# Substitutions in a nanobody against a Hymenobacter lipocalin-like domain-containing protein

Target: MPRTIYLFLLSLLVFCSACKKEKEEAKPAPALEGRWEYKSTTEYTYDANGKVVSQKESVNPDPYHMDITTTTLTYIDARTNQPESYPSNIKREGDILYFLPGTSTKGQILNLTEHTLTLRYDNRWGNPGAALLYAFDEHYVR

Starting nanobody, numbered sequentially: QVQLVESGGGLVQPGRSLRLSCAASGYSIRFFPAAWYRQAPGKQRELVASIFSSGSANYADSVKGRFTISRDNGKNTVYLQMNSLKPEDTAVYYCNVVEPGYWGQGTQVTVSS

Structure prediction before any mutation:
Amino acid sequence: MPRTIYLFLLSLLVFCSACKKEKEEAKPAPALEGRWEYKSTTEYTYDANGKVVSQKESVNPDPYHMDITTTTLTYIDARTNQPESYPSNIKREGDILYFLPGTSTKGQILNLTEHTLTLRYDNRWGNPGAALLYAFDEHYVR
Amino acid sequence: QVQLVESGGGLVQPGRSLRLSCAASGYSIRFFPAAWYRQAPGKQRELVASIFSSGSANYADSVKGRFTISRDNGKNTVYLQMNSLKPEDTAVYYCNVVEPGYWGQGTQVTVSS
């Protein structure tokens, strides 16, 4: 019987709603925040109907970490341990990670565990009216 | 501070070629996909070409076989080679790297006889 379930239930009881089912056997959700080490990329392309027509595994030859706080995301060169740019300002809403300002530049959290993170981006980054043409999943570990 | 600066545009006759460059400063592009967009007067901005950090490229149907996107991470620069230019390619061309809010000022390409 995990102790985290009753702590979670105490929080839900303060809200006094049935929105959280009593059947939760939850550990605390894994934190998005922390240092993530880049591992690989899955590249996708699509046809006009939104069907995947190619899927390719690749590795960026330049090793990096991704440092995430509640409000920033920073890419760090793994060889020098130096930032590659100014931090991006971010906001998380559920499984969507917005890059501020605005809402047109976003990634989707496809997978988050204590040790793994997968972020999806697609070609509509900064151009939300475009048809879907390509996407990529970046895979991280910690 | 971060800048993306496009260059290489100009006035050319149909069937000719141009090469656009997008130089990034204050920001390393090597981890991210990059793209070229264009916007003709009175039209919405459209994706022209994109390139993954791996070098894999994608193209709008209207430019496939004529345009080639490439990147040189050591020079922090993205390129668009535009061959067999048509009047319909007339637009301001913008580069973008997958990072919030960073666009260049654009470079004008005009194709007319």
């Amino acid at each position: 019987m995990p102790r985290t379930i009753y702590l979670f239930l105490l929080s839900l009881l303060v809200f006094c709603s049935a929105c959280k089912k009593e059947k939760e056997e939850a550990k605390p959700a894994p934190a998005l925040e922390g240092r993530w080490e880049y591992k690989s990329t899955t590249e996708y392309t699509y046809d006009a109907n939104g069907k995947v027509v190619s899927q390719k595994e690749s590795v960026n030859p330049d090793p990096y970490h991704m440092d995430i706080t509640t409000t920033t995301l920073t890419y760090i060169d793994a060889r020098t341990n130096q930032p590659e740019s100014y931090p991006s300002n971010i906001k998380r809403e559920g499984d969507i990670l917005y890059f501020l300002p605005g809402t047109s530049t976003k990634g989707q959290i496809l997978n988050l565990t204590e040790h793994t993170l997968t972020l999806r981006y697609d070609n509509r980054w900064g151009n939300p009216g475009a048809a879907l043409l390509y996407a990529f999943d970046e895979h991280y570990v910690r | 501070q971060v800048q993306l600066v496009e260059s290489g545009g100009g006035l050319v006759q149909p069937g000719r070629s141009l090469r656009l460059s997008c130089a990034a400063s204050g920001y390393s592009i090597r981890f991210f996909p990059a793209a070229w967009y264009r916007q003709a007067p009175g039209k919405q901005r459209e994706l022209v070409a994109s390139i993954f950090s791996s070098g894999s490229a994608n193209y709008a149907d209207s430019v496939k076989g004529r345009f080639t996107i490439s990147r040189d991470n050591g020079k922090n620069t993205v390129y668009l080679q535009m061959n067999s230019l048509k009047p319909e390619d007339t637009a301001v061309y913008y580069c973008n790297v997958v990072e919030p809010g960073y666009w260049g000022q654009g470079t004008q390409v005009t194709v007319s006889s």

All structures and binding effects here were computed, not measured.

## p.Phe31Tyr and p.His32 in place of Phe32

The predicted outcome of p.Phe31Tyr with p.Phe32His, relative to the starting nanobody, was a gain. Both CDR1 rings kept their partners: Tyr31 lay against target Asp62, Tyr64, Tyr75 and Glu84, and His32 against target Tyr75. More polar rings may have suited this mixed aromatic and acidic surface. This candidate became the template, the basis for further substitutions.

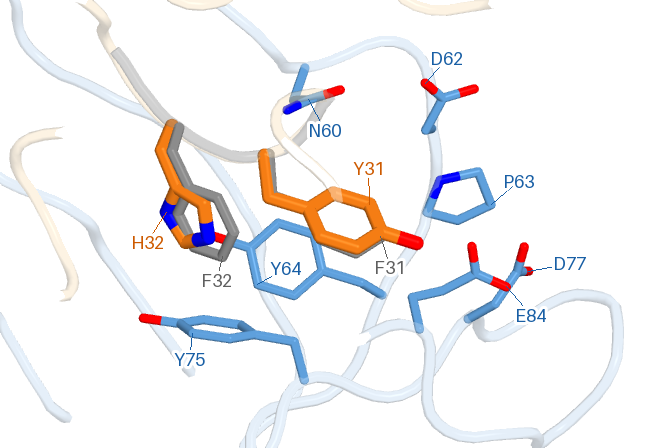
Substitutions p.Phe31Tyr and p.Phe32His near target Tyr64, Tyr75 and Glu84, with old side chains gray, new ones orange and target residues blue. The close-ups each come from a single predicted structure, whose polar contacts are dashed; the text counts only contacts that most of the models share.

## p.Ser54Arg and p.Asn58Gln

Combining p.Ser54Arg and p.Asn58Gln gave a binder predicted to be far looser than the template. In CDR2, Ser54 had hydrogen-bonded to target Glu43; the long arginine formed no replacement salt bridge and only grazed nearby residues. Gln58 packed against target Thr45, apparently too little compensation.

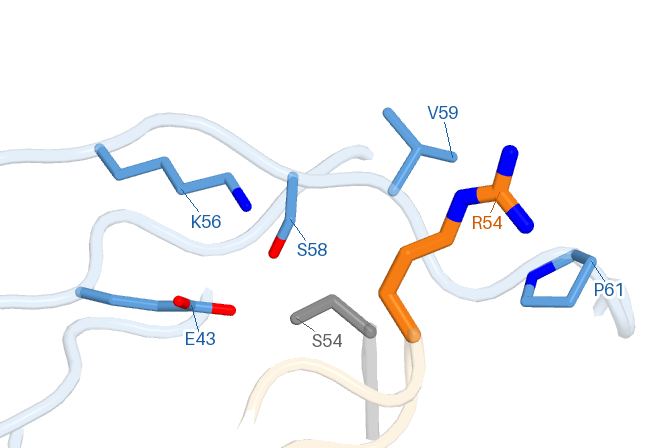
Substitution p.Ser54Arg near target Glu43, Ser58 and Val59.

## p.Asn58Leu and p.Glu99Val

Against the template, p.Asn58Leu with p.Glu99Val won on predicted affinity. Asn58 had scarcely reached target Thr45, whereas leucine packed against it, Leu133 and Tyr134. In CDR3, Val99 gave up hydrogen bonds to target Tyr75 and Tyr121 but kept that packing, added Phe136 and removed a negative charge near Glu138. Both sites plausibly preferred hydrophobic side chains. This candidate became the template.

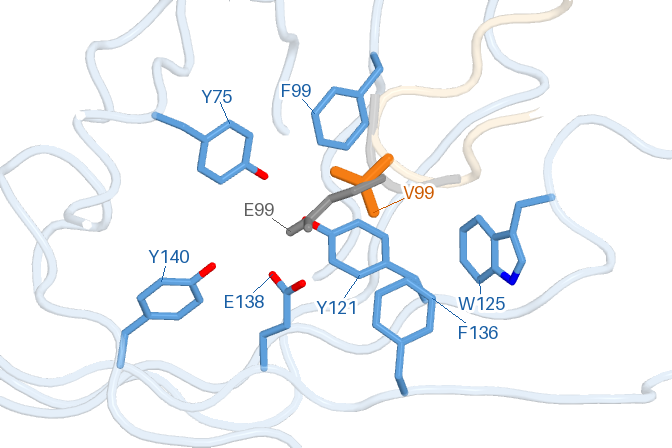
Substitution p.Glu99Val among target Tyr75, Tyr121, Phe136 and Glu138.

## p.Tyr27His and p.His32Tyr

Together, p.Tyr27His and p.His32Tyr made the modelled interaction much weaker than the template's. His27 gained packing against target Ser85, but Tyr32 lacked histidine's hydrogen bonds to target Tyr75 and Glu138. Binder backbone bonds to target Ser85 and Tyr86 also disappeared, suggesting that CDR1 fitted less well overall.

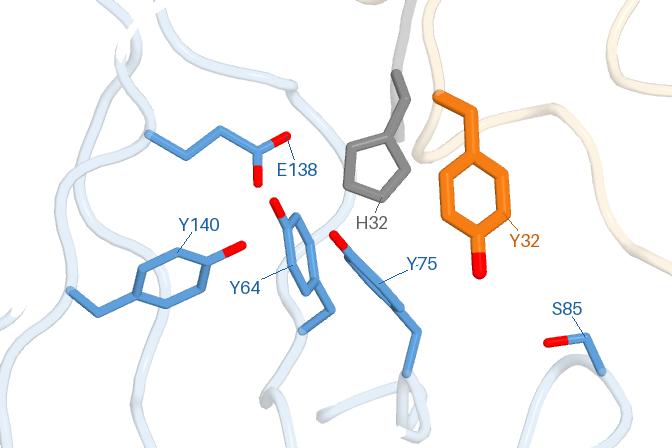
Substitution p.His32Tyr beside target Tyr75 and Glu138.

## p.Phe52Thr and p.Leu58Pro

For p.Phe52Thr with p.Leu58Pro, the computed outcome was a loss against the template. Phe52 had covered target Glu43, Thr45, Tyr134 and Phe136; threonine retained only Glu43, though with a hydrogen bond. Pro58 kept target Tyr134 but lost Thr45 and Leu133. The smaller side chains probably buried too little hydrophobic surface.

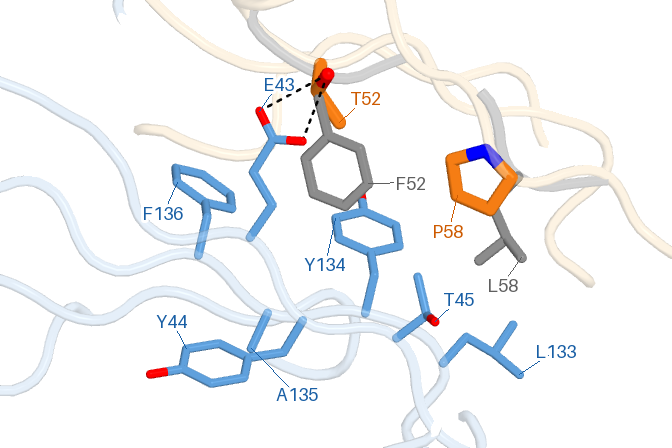
Substitutions p.Phe52Thr and p.Leu58Pro near target Glu43, Thr45 and Tyr134.

## p.Ser28Ala and p.Ser54Asp

The candidate carrying p.Ser28Ala and p.Ser54Asp was expected to bind more loosely than the template. Ala28 lost a backbone hydrogen bond to target Glu84. Asp54 formed a salt bridge with target Lys56, but replaced serine's bonds to Glu43 with a potentially repulsive pairing of like charges.

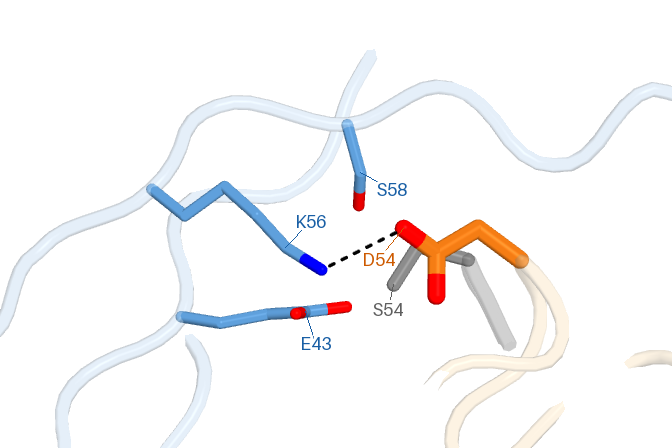
Substitution p.Ser54Asp near target Glu43, Lys56 and Ser58.

## p.Arg30Lys and p.Pro33Asn

With p.Arg30Lys and p.Pro33Asn, the candidate tied the template on predicted affinity. Lys30 kept arginine's contacts with target Asn60 and Asp62 and added salt bridges to Asp77 and Glu84. Asn33, like proline, rested on target Phe136. Losses elsewhere, including the bond from binder His32 to target Glu138, may have offset the additions, and the template was retained.

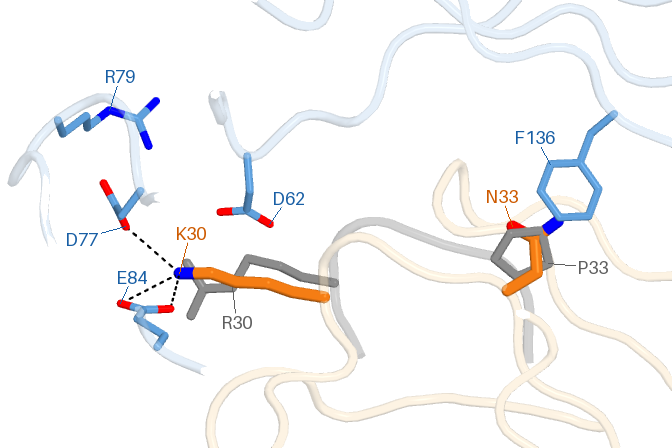
Substitutions p.Arg30Lys and p.Pro33Asn with target Asp62, Asp77, Glu84 and Phe136.

## p.Ser50Ile and p.Ser53Tyr

Introducing p.Ser50Ile and p.Ser53Tyr left the modelled interaction about as strong as the template's. Ile50 packed against target Tyr134, as serine had. Position 53 went from marginal contact to extensive packing and hydrogen bonds with target Tyr38, Thr41 and Ser58. The richer contacts brought no evident benefit, and neither substitution was kept.

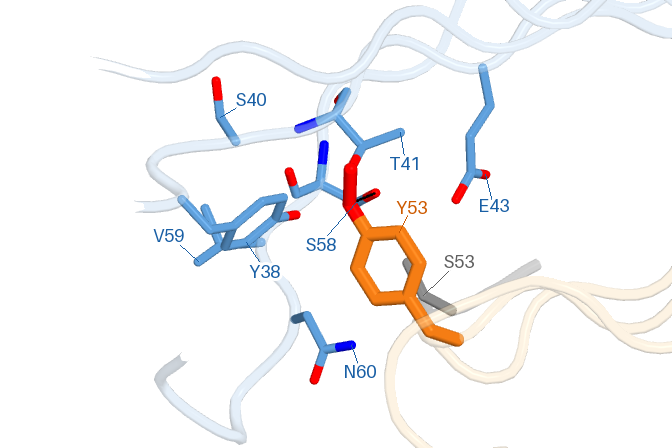
Substitution p.Ser53Tyr near target Tyr38, Thr41 and Ser58.

## p.Val99Pro and p.Pro100Gly

The predicted outcome of p.Val99Pro with p.Pro100Gly was no real change, so the template stood. Pro99 preserved valine's packing against target Tyr75, Tyr121 and Phe136. Gly100 largely gave up proline's contacts with target Ser88 and Phe99, suggesting that these were dispensable here.

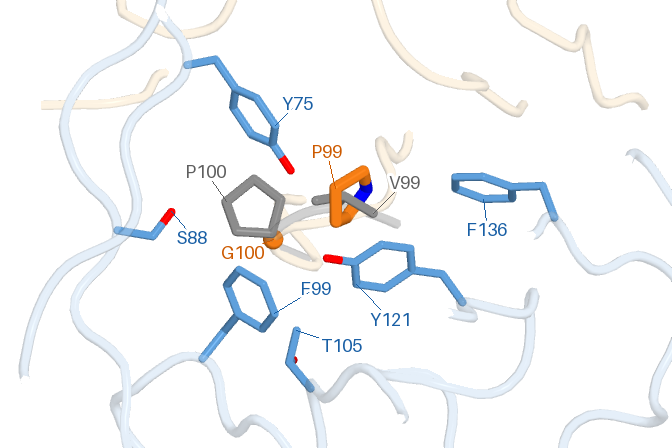
Substitutions p.Val99Pro and p.Pro100Gly near target Tyr75, Phe99 and Tyr121.

## p.Ser54Arg and p.Pro100Gln

Pairing p.Ser54Arg with p.Pro100Gln produced much looser predicted binding than the template's. Gln100 still packed against target Phe99 and hydrogen-bonded to Ser88. Arg54 lay against target Ser58, Val59 and Asn60, again abandoning Glu43. Two large losses sharing this arginine implicated it, although it was never tested alone.

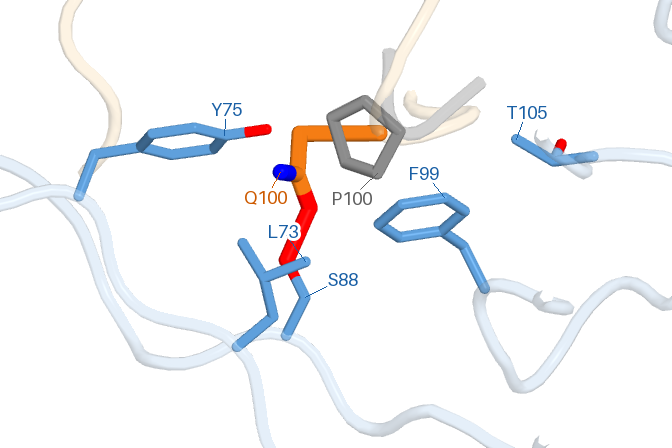
Substitution p.Pro100Gln beside target Ser88 and Phe99.

## p.Val99Ala and p.Pro100Gly

Against the template, p.Val99Ala with p.Pro100Gly lost on computed affinity. Both new residues only brushed the target. This candidate differed from the earlier Pro99 candidate solely at position 99, so alanine was probably too small to fill the space among target Tyr75, Tyr121 and Phe136.

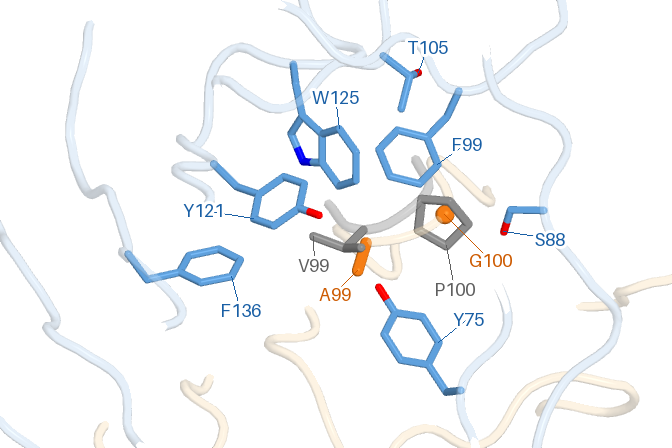
Substitutions p.Val99Ala and p.Pro100Gly near target Tyr75, Tyr121 and Phe136.

## p.Pro33Leu and p.Pro100Gly

Relative to the template, p.Pro33Leu with p.Pro100Gly strengthened the predicted interaction. Leu33 kept proline's contact with target Phe136 and extended to Tyr134. Gly100 again shed packing, while binder Tyr102 gained a hydrogen bond to target Ser88. Better coverage of the aromatic patch was a plausible cause, though glycine may have contributed. Both substitutions entered the template.

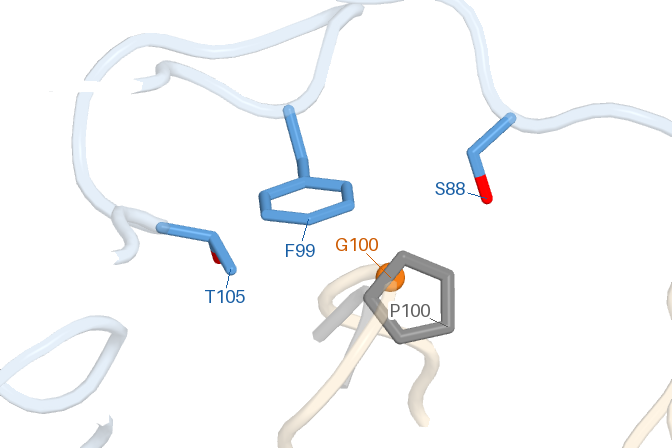
Substitution p.Pro100Gly near target Ser88, Phe99 and Thr105.

## p.Ser53Tyr and p.Ser56Arg

The modelled outcome of p.Ser53Tyr with p.Ser56Arg was a large loss against the template. Tyr53 again bonded to target Tyr38 and Ser58. Arg56 traded serine's hydrogen bond to target Lys56 for a salt bridge with Glu43, while binder Ser54 lost its backbone bond to that glutamate. Since Tyr53 had been tolerated in another pairing, arginine was the likelier source of disruption.

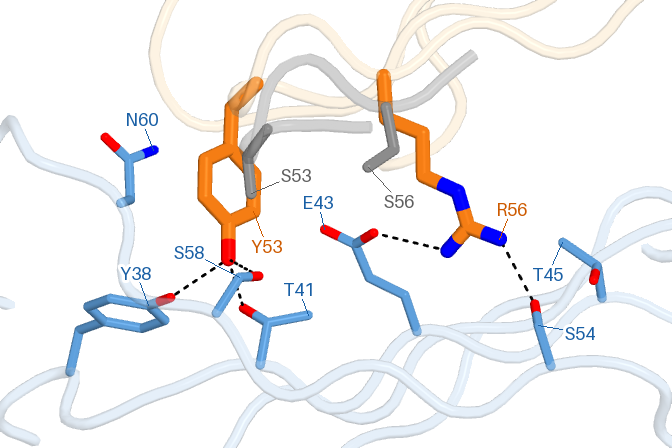
Substitutions p.Ser53Tyr and p.Ser56Arg near target Tyr38, Glu43 and Ser58.

## p.Ser53Asn and p.Gly100Ala

With p.Ser53Asn and p.Gly100Ala, binding was predicted to be looser than the template's. Asn53 gained packing against target Asn60, while Ala100 lost even glycine's slight contacts. Hydrogen bonds from binder His32 to target Glu138 and from binder Tyr102 to target Ser88 vanished, perhaps through small loop shifts.

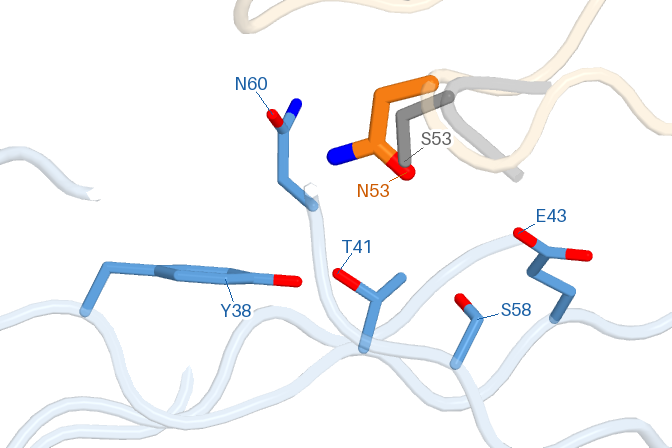
Substitution p.Ser53Asn near target Thr41, Glu43 and Asn60.

## p.Tyr31Phe and p.Gly101Leu

The combination of p.Tyr31Phe and p.Gly101Leu fell behind the template on predicted affinity. Phe31 retained tyrosine's packing against target Tyr64, Tyr75 and Glu84, and Leu101 turned a slight contact with target Thr105 into packing. These local contacts did not explain the loss.

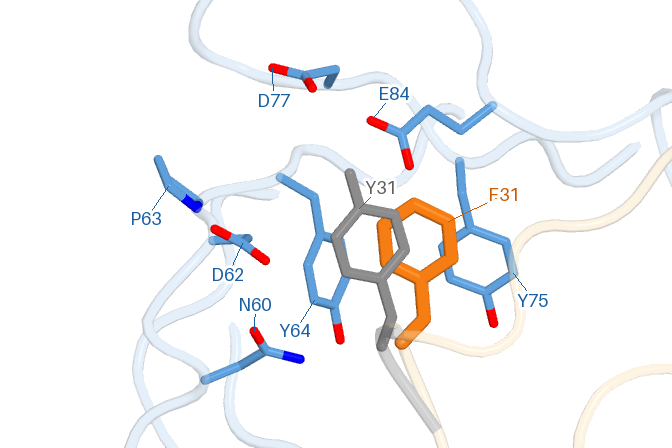
Substitution p.Tyr31Phe among target Tyr64, Tyr75 and Glu84.

## The resulting design

The best candidate carried p.Phe31Tyr, p.Phe32His, p.Pro33Leu, p.Asn58Leu, p.Glu99Val and p.Pro100Gly. It was predicted to bind far better than the starting nanobody, with a confidently modelled interface.

Its sequence: QVQLVESGGGLVQPGRSLRLSCAASGYSIRYHLAAWYRQAPGKQRELVASIFSSGSALYADSVKGRFTISRDNGKNTVYLQMNSLKPEDTAVYYCNVVVGGYWGQGTQVTVSS

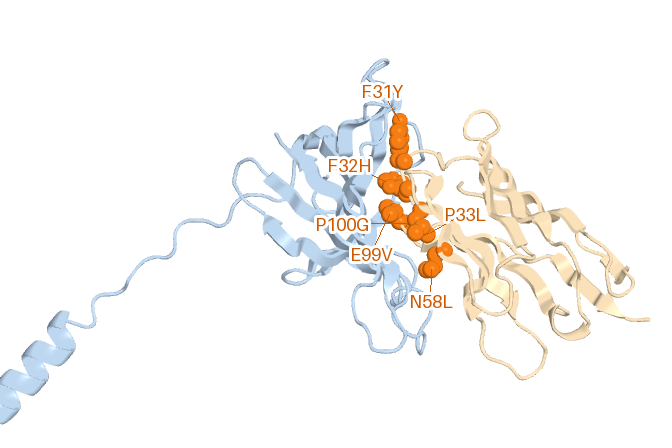
The whole final complex, with the target pale blue, the binder pale orange and side chains differing from the start as orange spheres.

## What the target wants from a binder

The predictions favored hydrophobic coverage of target Tyr134 and its neighbors by binder Leu33, Phe52 and Leu58. Binder position 99 suited valine, or possibly proline, against target Tyr75, Tyr121 and Phe136; alanine appeared too small, and glutamate brought a like charge near Glu138.

In CDR1, they favored Tyr31 and His32 against target Tyr75, with histidine also bonding to Glu138 and the loop's backbone bonding to target residues 84–86. In CDR2, they favored small, neutral serines at 54 and 56, bonded to target Glu43 and Lys56.

The changes to avoid, judged always from paired substitutions, were charged side chains at those serines, shrinking binder residues 52 and 58 together, and tyrosine at 32 alongside histidine at 27. Added salt bridges or packing did not by themselves ensure stronger predicted binding.